User: The target is a YqcI/YcgG family protein from Flavobacteriaceae.

Target sequence: MKIKVDTSDASIDITRTSVKDKIENFLITDDHPCVMAQSLFKQERIAFDIYGAMQKNHTASLLLKNIEHYLSEYNFDNNRYQSYLAVFPKDTFKSEQEFEDALWILLQNLHIQDDMPWDKSVSSDSNDENFSFSIKGKAFYIVGMHPESSRNARKSPYPMIAFNLHWQFEQLREHELYGNVRDTIRERDKERNGSINPVLRDFGTASEALQYSGKRNNEKWKCPFHKV

Starting binder sequence: QTIEERMRRAKRRMKELIKMYIRMIKMLIKLIAEIIEESGGNPSEEEKEEIRELEKLIDEVTDQLIAAEPLYYFTYADYD

Predicted complex (target, then binder):
């Protein structure tokens, strides 16, 4: 796991080890149900940084710079799954609604400060099925986590947000790969249709914006994001 | 369709995809084990190359699983 220190807050160095220990407890010690998340942590494929309050413009400014750096080191050629995790150990939210509000304020502040056009491969309309949030011209799938989440997988020790390049999910495919495996094993499979078209958007979801905070939103939910 | 109905359908499709990847990996591992057993634990250079190709394919399927499984648990698994 890469270690980055916010040079504007010297106290972060003291708490960084405790933050990493809590993340390890969440994923490894407490046996998180997602085995692959445990594996990614053990392989040091989850980078993280510690931030101040989610709702502050300065937080968005730092996060934007760090995500730009993360993107500059991302190897699109080797197709290896990685994740970037922003941790907010000093924020406290009393409800899923409070966390959701803070998350969208942060995303709005990132967008306002972003100098790159929206990723052309996705919609910028948060009500659109093809919507993905764009940071520095790249689409991301946002996973918000916090101690009061109603979803076990997202009930983390701190408020934190995983930024997952949407491109990694665009590489999900099964038809060609299934065919290659089948041919290698030499099973006689009368061209059985094992193809599933598993792009994230093809999994029958509404806008992924509904899912970012982890709160269970219905059709009446109005995304607070507005593109400028 | 309601959002919950859409998410339940996506959950089932994602679960089946993950099951498929797991089956593929298990079948490839079994094939490697068969090659090693048939060689008496001493595979020829040709058999070693075959094992390397199977391991490469296992790596490719594993990369797909590593992307799909977190998506399932963090987004879809809690819909019933």

Every structure and binding effect discussed here is computed, not measured. What does D63E do to the binder?

Expert: D63E gives a predicted gain and enters the working design. On helix 2, the aspartate only grazes target N79. Glutamate forms a salt bridge with target R45, rests against R80 and hydrogen-bonds to the Y81 backbone. Since the charge is unchanged, the extra methylene probably supplies the necessary reach.

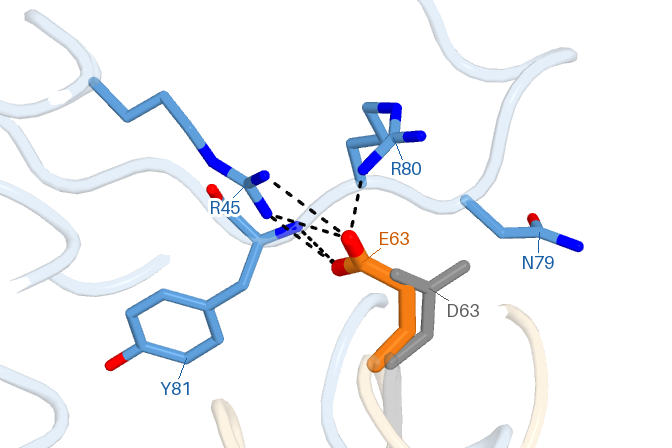
D63E, with the old side chain gray, the new one orange, and target R45, N79, R80 and Y81 blue. In every panel, a dashed line is a polar contact in that particular model; the text counts only contacts that most of the models share.

User: What about M14F/R23L?

Expert: The pair is strongly disfavored by the calculation and is dropped. On helix 1, M14 lies against target F203, while binder R23 has no steady partner. The candidate cannot be placed reliably on the target, so its new contacts are unknown, and this result alone cannot separate the substitutions.

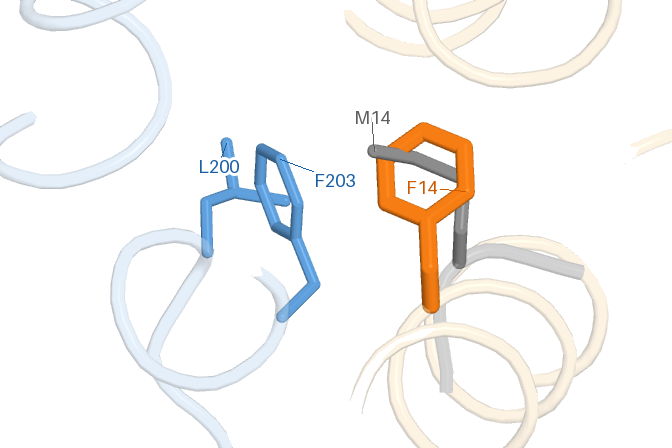
M14F beside target L200 and F203.

User: How does A33K/E63D fare?

Expert: It brings a large predicted loss, so the working design stands. Position 63 returns to the shorter acid, giving up the glutamate that reaches target R45, and lysine replaces a helix 1 alanine with no lasting target contact. No dependable complex emerges. The reversion probably hurts, given the D63E result, but K33 may contribute too.

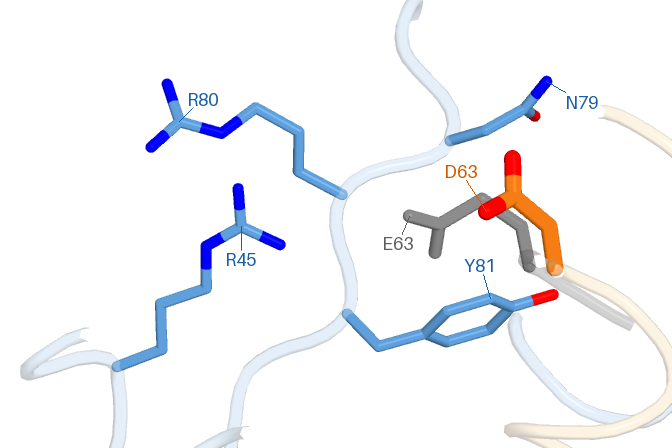
E63D with target R45, N79, R80 and Y81.

User: And M14I by itself?

Expert: M14I is heavily disfavored, and methionine stays. Where M14 meets target F203, the isoleucine candidate has no reliable placement at all. Both replacements tried here are hydrophobic, so the site may need methionine's flexible, unbranched shape.

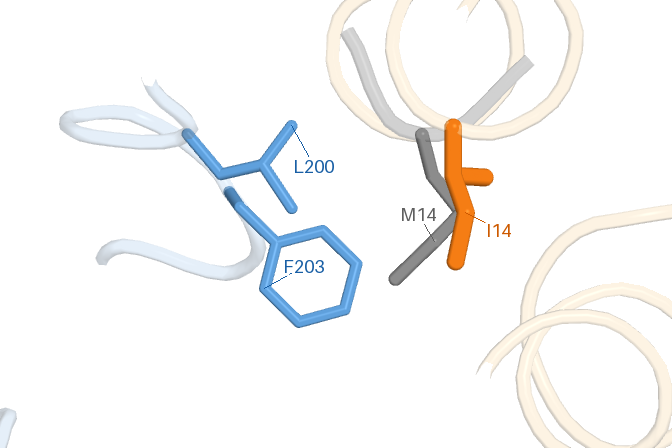
M14I near target L200 and F203.

User: What happens with L65F?

Expert: A large predicted loss rules it out. L65, on helix 2, only brushes target M36, yet with phenylalanine the binder has no well-defined position. The ring may be too bulky, though such a light contact hardly explains the size of the effect.

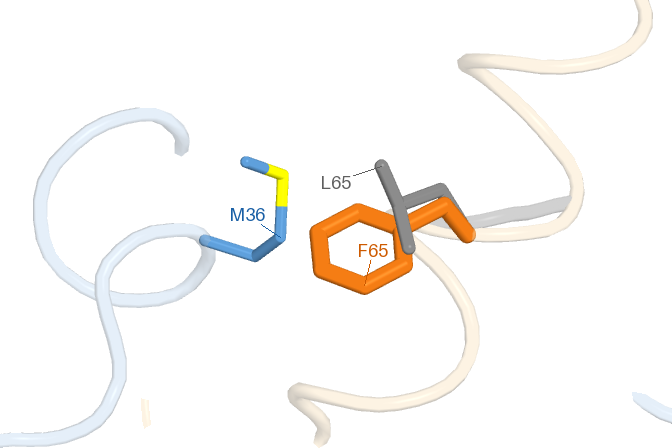
L65F laid onto the earlier design's pose, beside target M36.

User: What comes of M27T/D80N?

Expert: The calculation strongly disfavors it, and neither substitution is kept. M27 on helix 1 leans on target I185, and the binder's terminal D80 skims target R216. The candidate's contacts cannot be trusted. Threonine is shorter and less suited to a helix than methionine, a plausible cost, but its effect is not isolated.

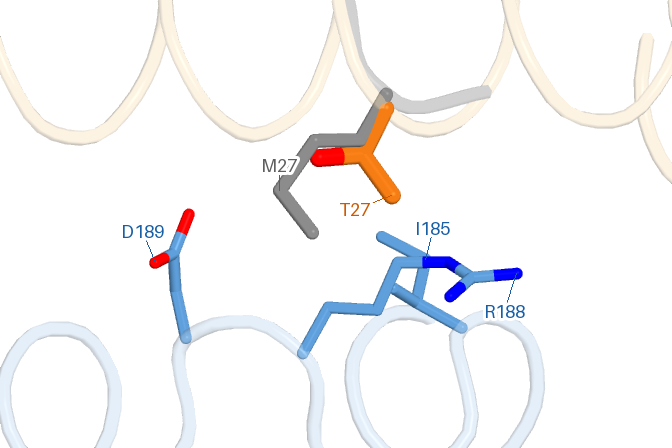
M27T overlaid on the earlier design's pose, with target I185, R188 and D189.

User: How about E69N?

Expert: E69N produces a large predicted loss and is discarded. From helix 2, E69 nestles against target V35 and M36 and hydrogen-bonds to their backbone. Asparagine yields no convincing complex. Being shorter and neutral, it may be a poorer partner for that backbone.

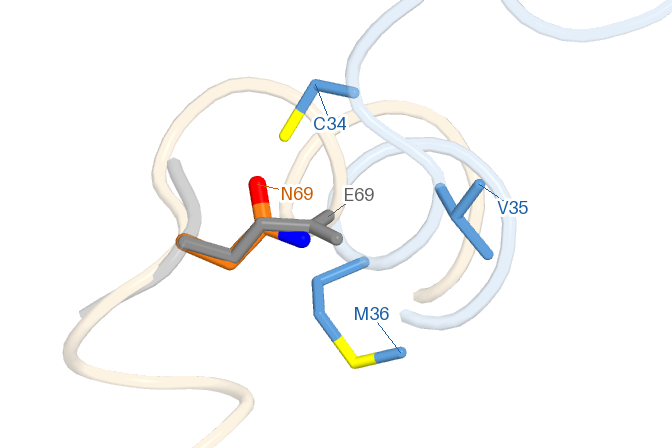
E69N on the earlier design's pose, with target C34, V35 and M36.

User: And L28K/E69P?

Expert: This candidate is also strongly disfavored, leaving the working design unchanged. L28 on helix 1 contacts target V181 and I185, while binder E69 holds the target backbone at V35 and M36. The new arrangement is too uncertain to read. Lysine would bring charge to a nonpolar patch, and proline removes the carboxylate and can distort a helix, so either could be responsible.

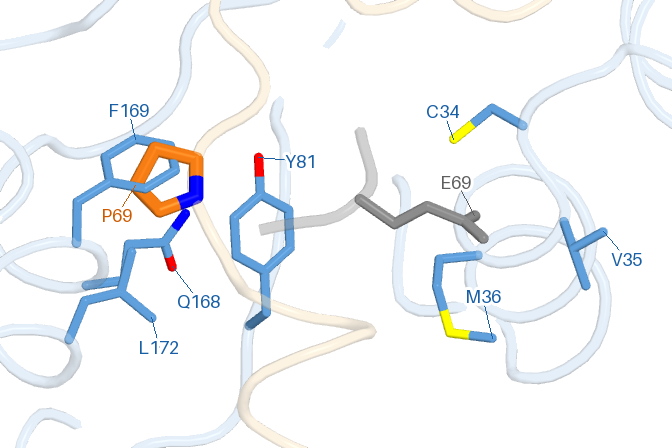
E69P superimposed on the earlier design's pose, with target residues including C34, V35 and M36.

User: What does L54I/Q64L do?

Expert: It earns a predicted gain, and both helix 2 substitutions join the working design. Position 54 grazes target T184 before and after. L64 keeps glutamine's contacts with target L172 and L177 and adds Q171. A nonpolar side chain plausibly suits those leucines, though the credit cannot be divided. Elsewhere, binder M27 gains target I196 and binder K30 approaches the like-charged target R192, while binder L28 and L71 lose target I185 and L200, respectively.

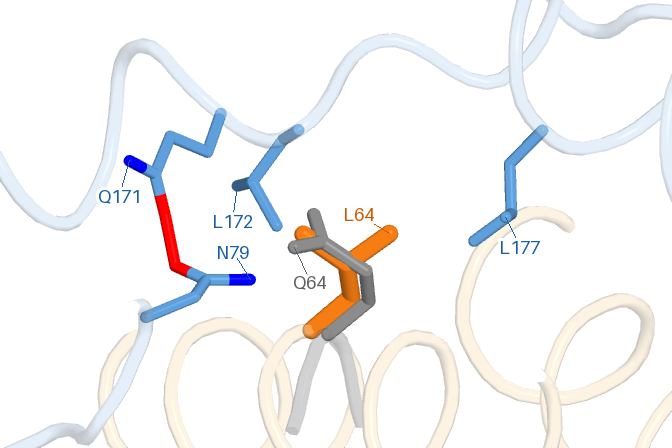
Q64L among target N79, Q171, L172 and L177.

User: What is the result of A10G/P70M?

Expert: The pair is strongly favored by the calculation and is carried forward. On helix 1, glycine retains little of alanine's contact with target F203. On helix 2, P70 sits against target C34 and M36, whereas M70 reaches target A37, L40 and Y81. Binder F74 also gains target A37, and binder E60 gains a backbone hydrogen bond to target N79, although binder E69 loses target C34 and V35. Methionine may fill this hydrophobic patch better, and removing proline may relax the helix, but neither substitution is tested alone.

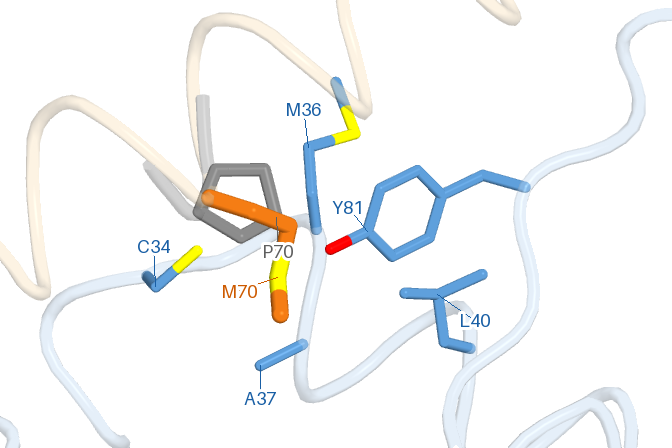
P70M with target C34, M36, A37, L40 and Y81.

User: How does I3M/E63I compare?

Expert: It shows a large predicted loss and is set aside. Near the start of helix 1, M3 preserves isoleucine's contacts with target N218 and E219. Binder I63 keeps only target N79, losing the R45 salt bridge, the R80 contact and the bond to the Y81 backbone. Binder R6, R13 and E60 also shed interactions. Losing the glutamate looks the likelier cause, though M3 cannot be cleared.

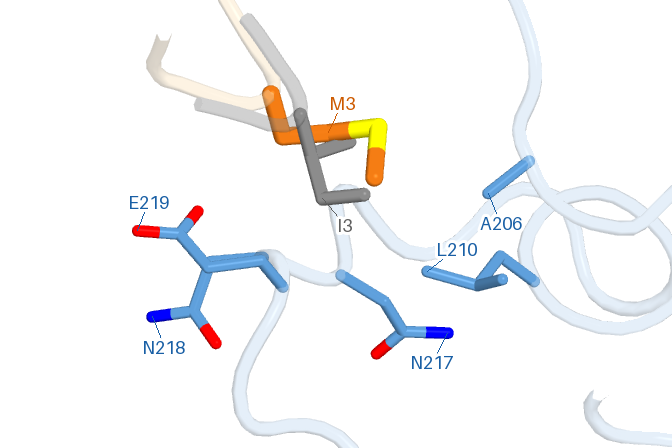
I3M beside target A206, L210, N217, N218 and E219.

User: What about R9E?

Expert: The prediction is essentially unchanged, so R9 stays. Neither side chain at this helix 1 position engages the target steadily, which probably explains why reversing the charge matters so little.

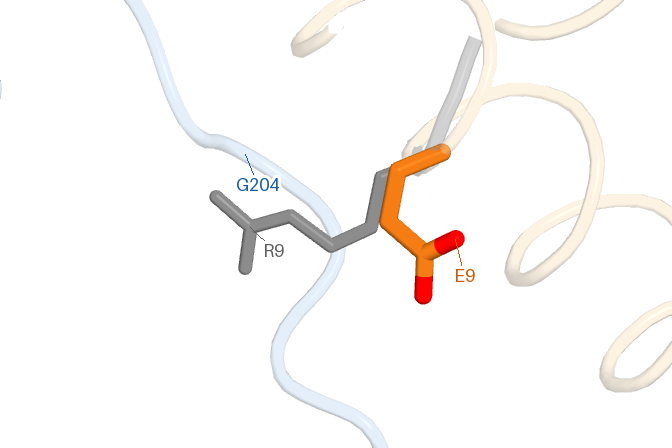
R9E with target G204.

User: And E4K/D78E?

Expert: The calculation finds little difference, and the pair is not adopted. On helix 1, E4 forms a salt bridge with target R216, whereas K4 merely brushes target E219. In the binder's tail, E78 keeps aspartate's contacts with target R151 and R216, adds hydrogen bonds to the N152 and A153 backbone, and makes its own salt bridge to R216. Binder Y79 slips off that arginine. The gains and losses may cancel.

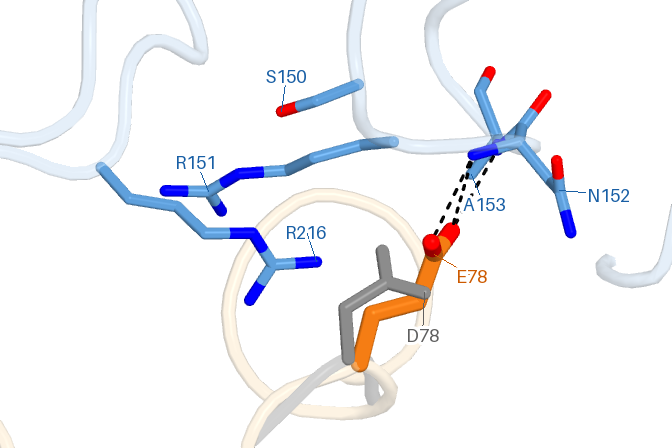
D78E among target S150, R151, N152, A153 and R216.

User: What follows from L17R/Y76Q?

Expert: A large predicted loss follows, so both are rejected. L17 on helix 1 sits among target L172, V199 and F203. Arginine keeps F203 and forms a salt bridge with target E174, but gives up the other hydrophobic partners. On helix 2, Q76 loses tyrosine's faint contact with target F203 and T205. Binder M20 and Y21 gain interactions, while E4 and R13 lose theirs. The new charge pair may not repay the lost packing, though Y76Q could share the blame.

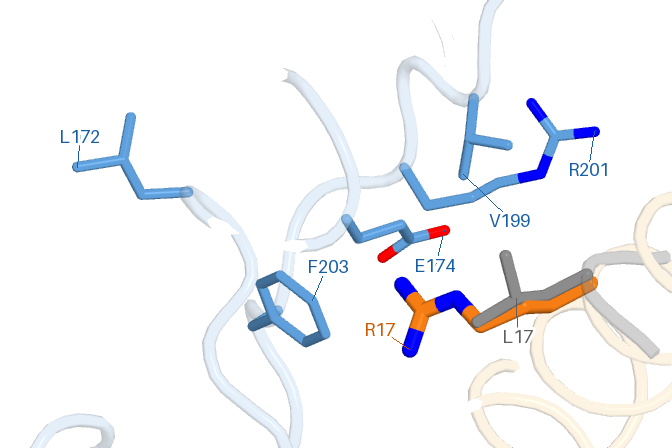
L17R with target L172, E174, V199, R201 and F203.

User: How does R13K/M24Q turn out?

Expert: It comes out about level with the working design, which is retained. R13 hydrogen-bonds to the target D202 backbone and lies against F203, while K13 only skims D202. Binder M24 touches target Y178, V181 and I196, of which glutamine keeps V181, and binder M27 loses I196 too. The contacts do not explain why this thinner helix 1 interface is tolerated.

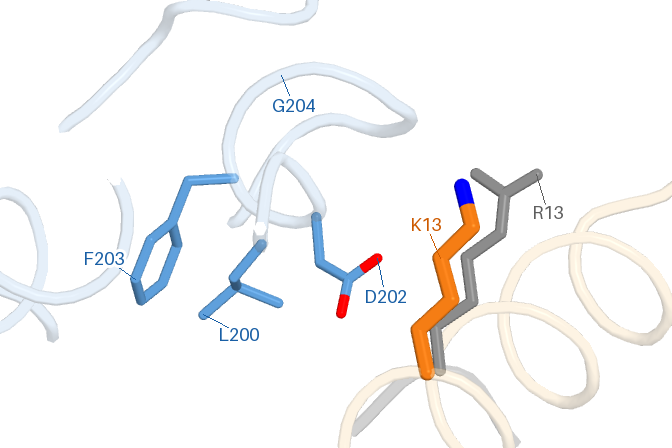
R13K near target L200, D202, F203 and G204.

User: What does L57M change?

Expert: There is no clear predicted gain or loss, and leucine remains. Both side chains reach from helix 2 to target N180, V181 and T184, suggesting that either of these similarly sized nonpolar residues covers the surface adequately.

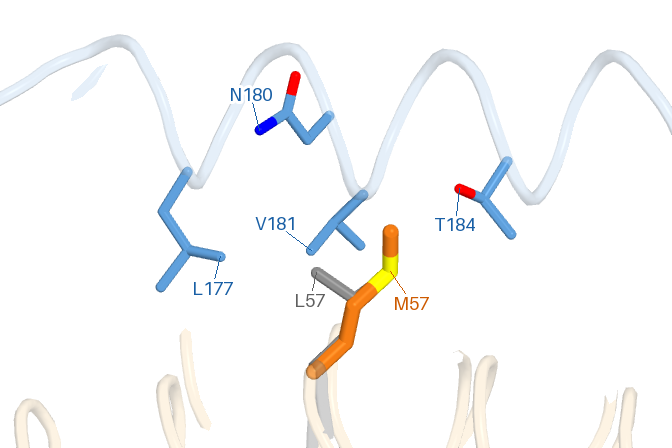
L57M beside target L177, N180, V181 and T184.

User: And L64V/D78Y?

Expert: This candidate is roughly neutral in the calculation and is not taken up. V64 keeps target Q171 and L177 but loses L172, as does binder A68. In the tail, Y78 still contacts target R151 and R216, trading a backbone hydrogen bond to R216 for a hydrogen bond to S150. Binder Y79 loses its bond to target R151, and binder M20 gains target P198. Both substitutions may be tolerated, or their effects may offset each other.

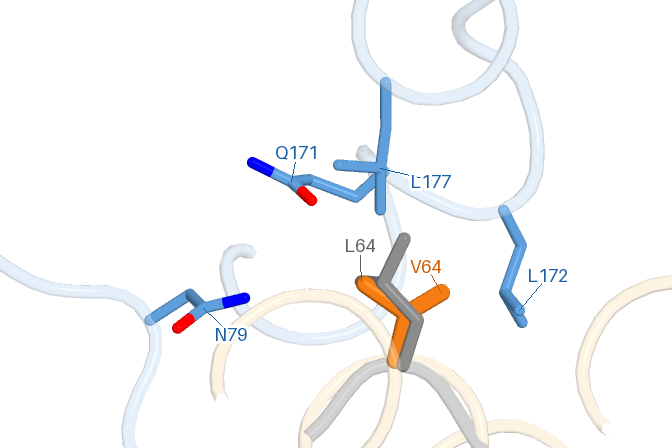
L64V with target N79, Q171, L172 and L177.

User: Which design is best overall?

Expert: The working design carrying A10G/L54I/D63E/Q64L/P70M, which has a confidently modelled interface and a large predicted gain over the start.

Its sequence is: QTIEERMRRGKRRMKELIKMYIRMIKMLIKLIAEIIEESGGNPSEEEKEEIREIEKLIDEVTELLIAAEMLYYFTYADYD

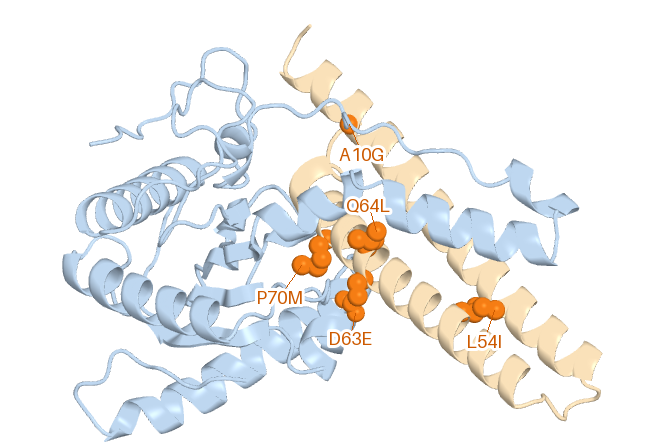
The whole final complex, with the target pale blue, the binder pale orange and side chains that differ from the start as orange spheres.

User: What does this target want from a binder?

Expert: The predictions favor a broad hydrophobic face supported by polar side chains of suitable length. The clearest evidence, from single substitutions, is for glutamate at binder position 63 reaching target R45, methionine at 14 against target F203, and leucine at 65 and glutamate at 69 beside target M36.

Paired substitutions suggest, less firmly, methionine at 70 for target A37, L40 and Y81, together with glycine at 10, and a nonpolar residue at 64 near target L177. They also support keeping binder L17, M27 and L28 hydrophobic. Binder L71, F74 and T75 sit against the target strands bearing Y141 and V143, but no candidate tests them.

The calculation disfavors shortening the side chains at 63 or 69, isoleucine at 14 and phenylalanine at 65. Binder positions 9 and 57 allow some latitude, as do 4, 13, 24 and 78 in the combinations tried. A new salt bridge does not guarantee a predicted gain, particularly when it comes at the expense of existing packing.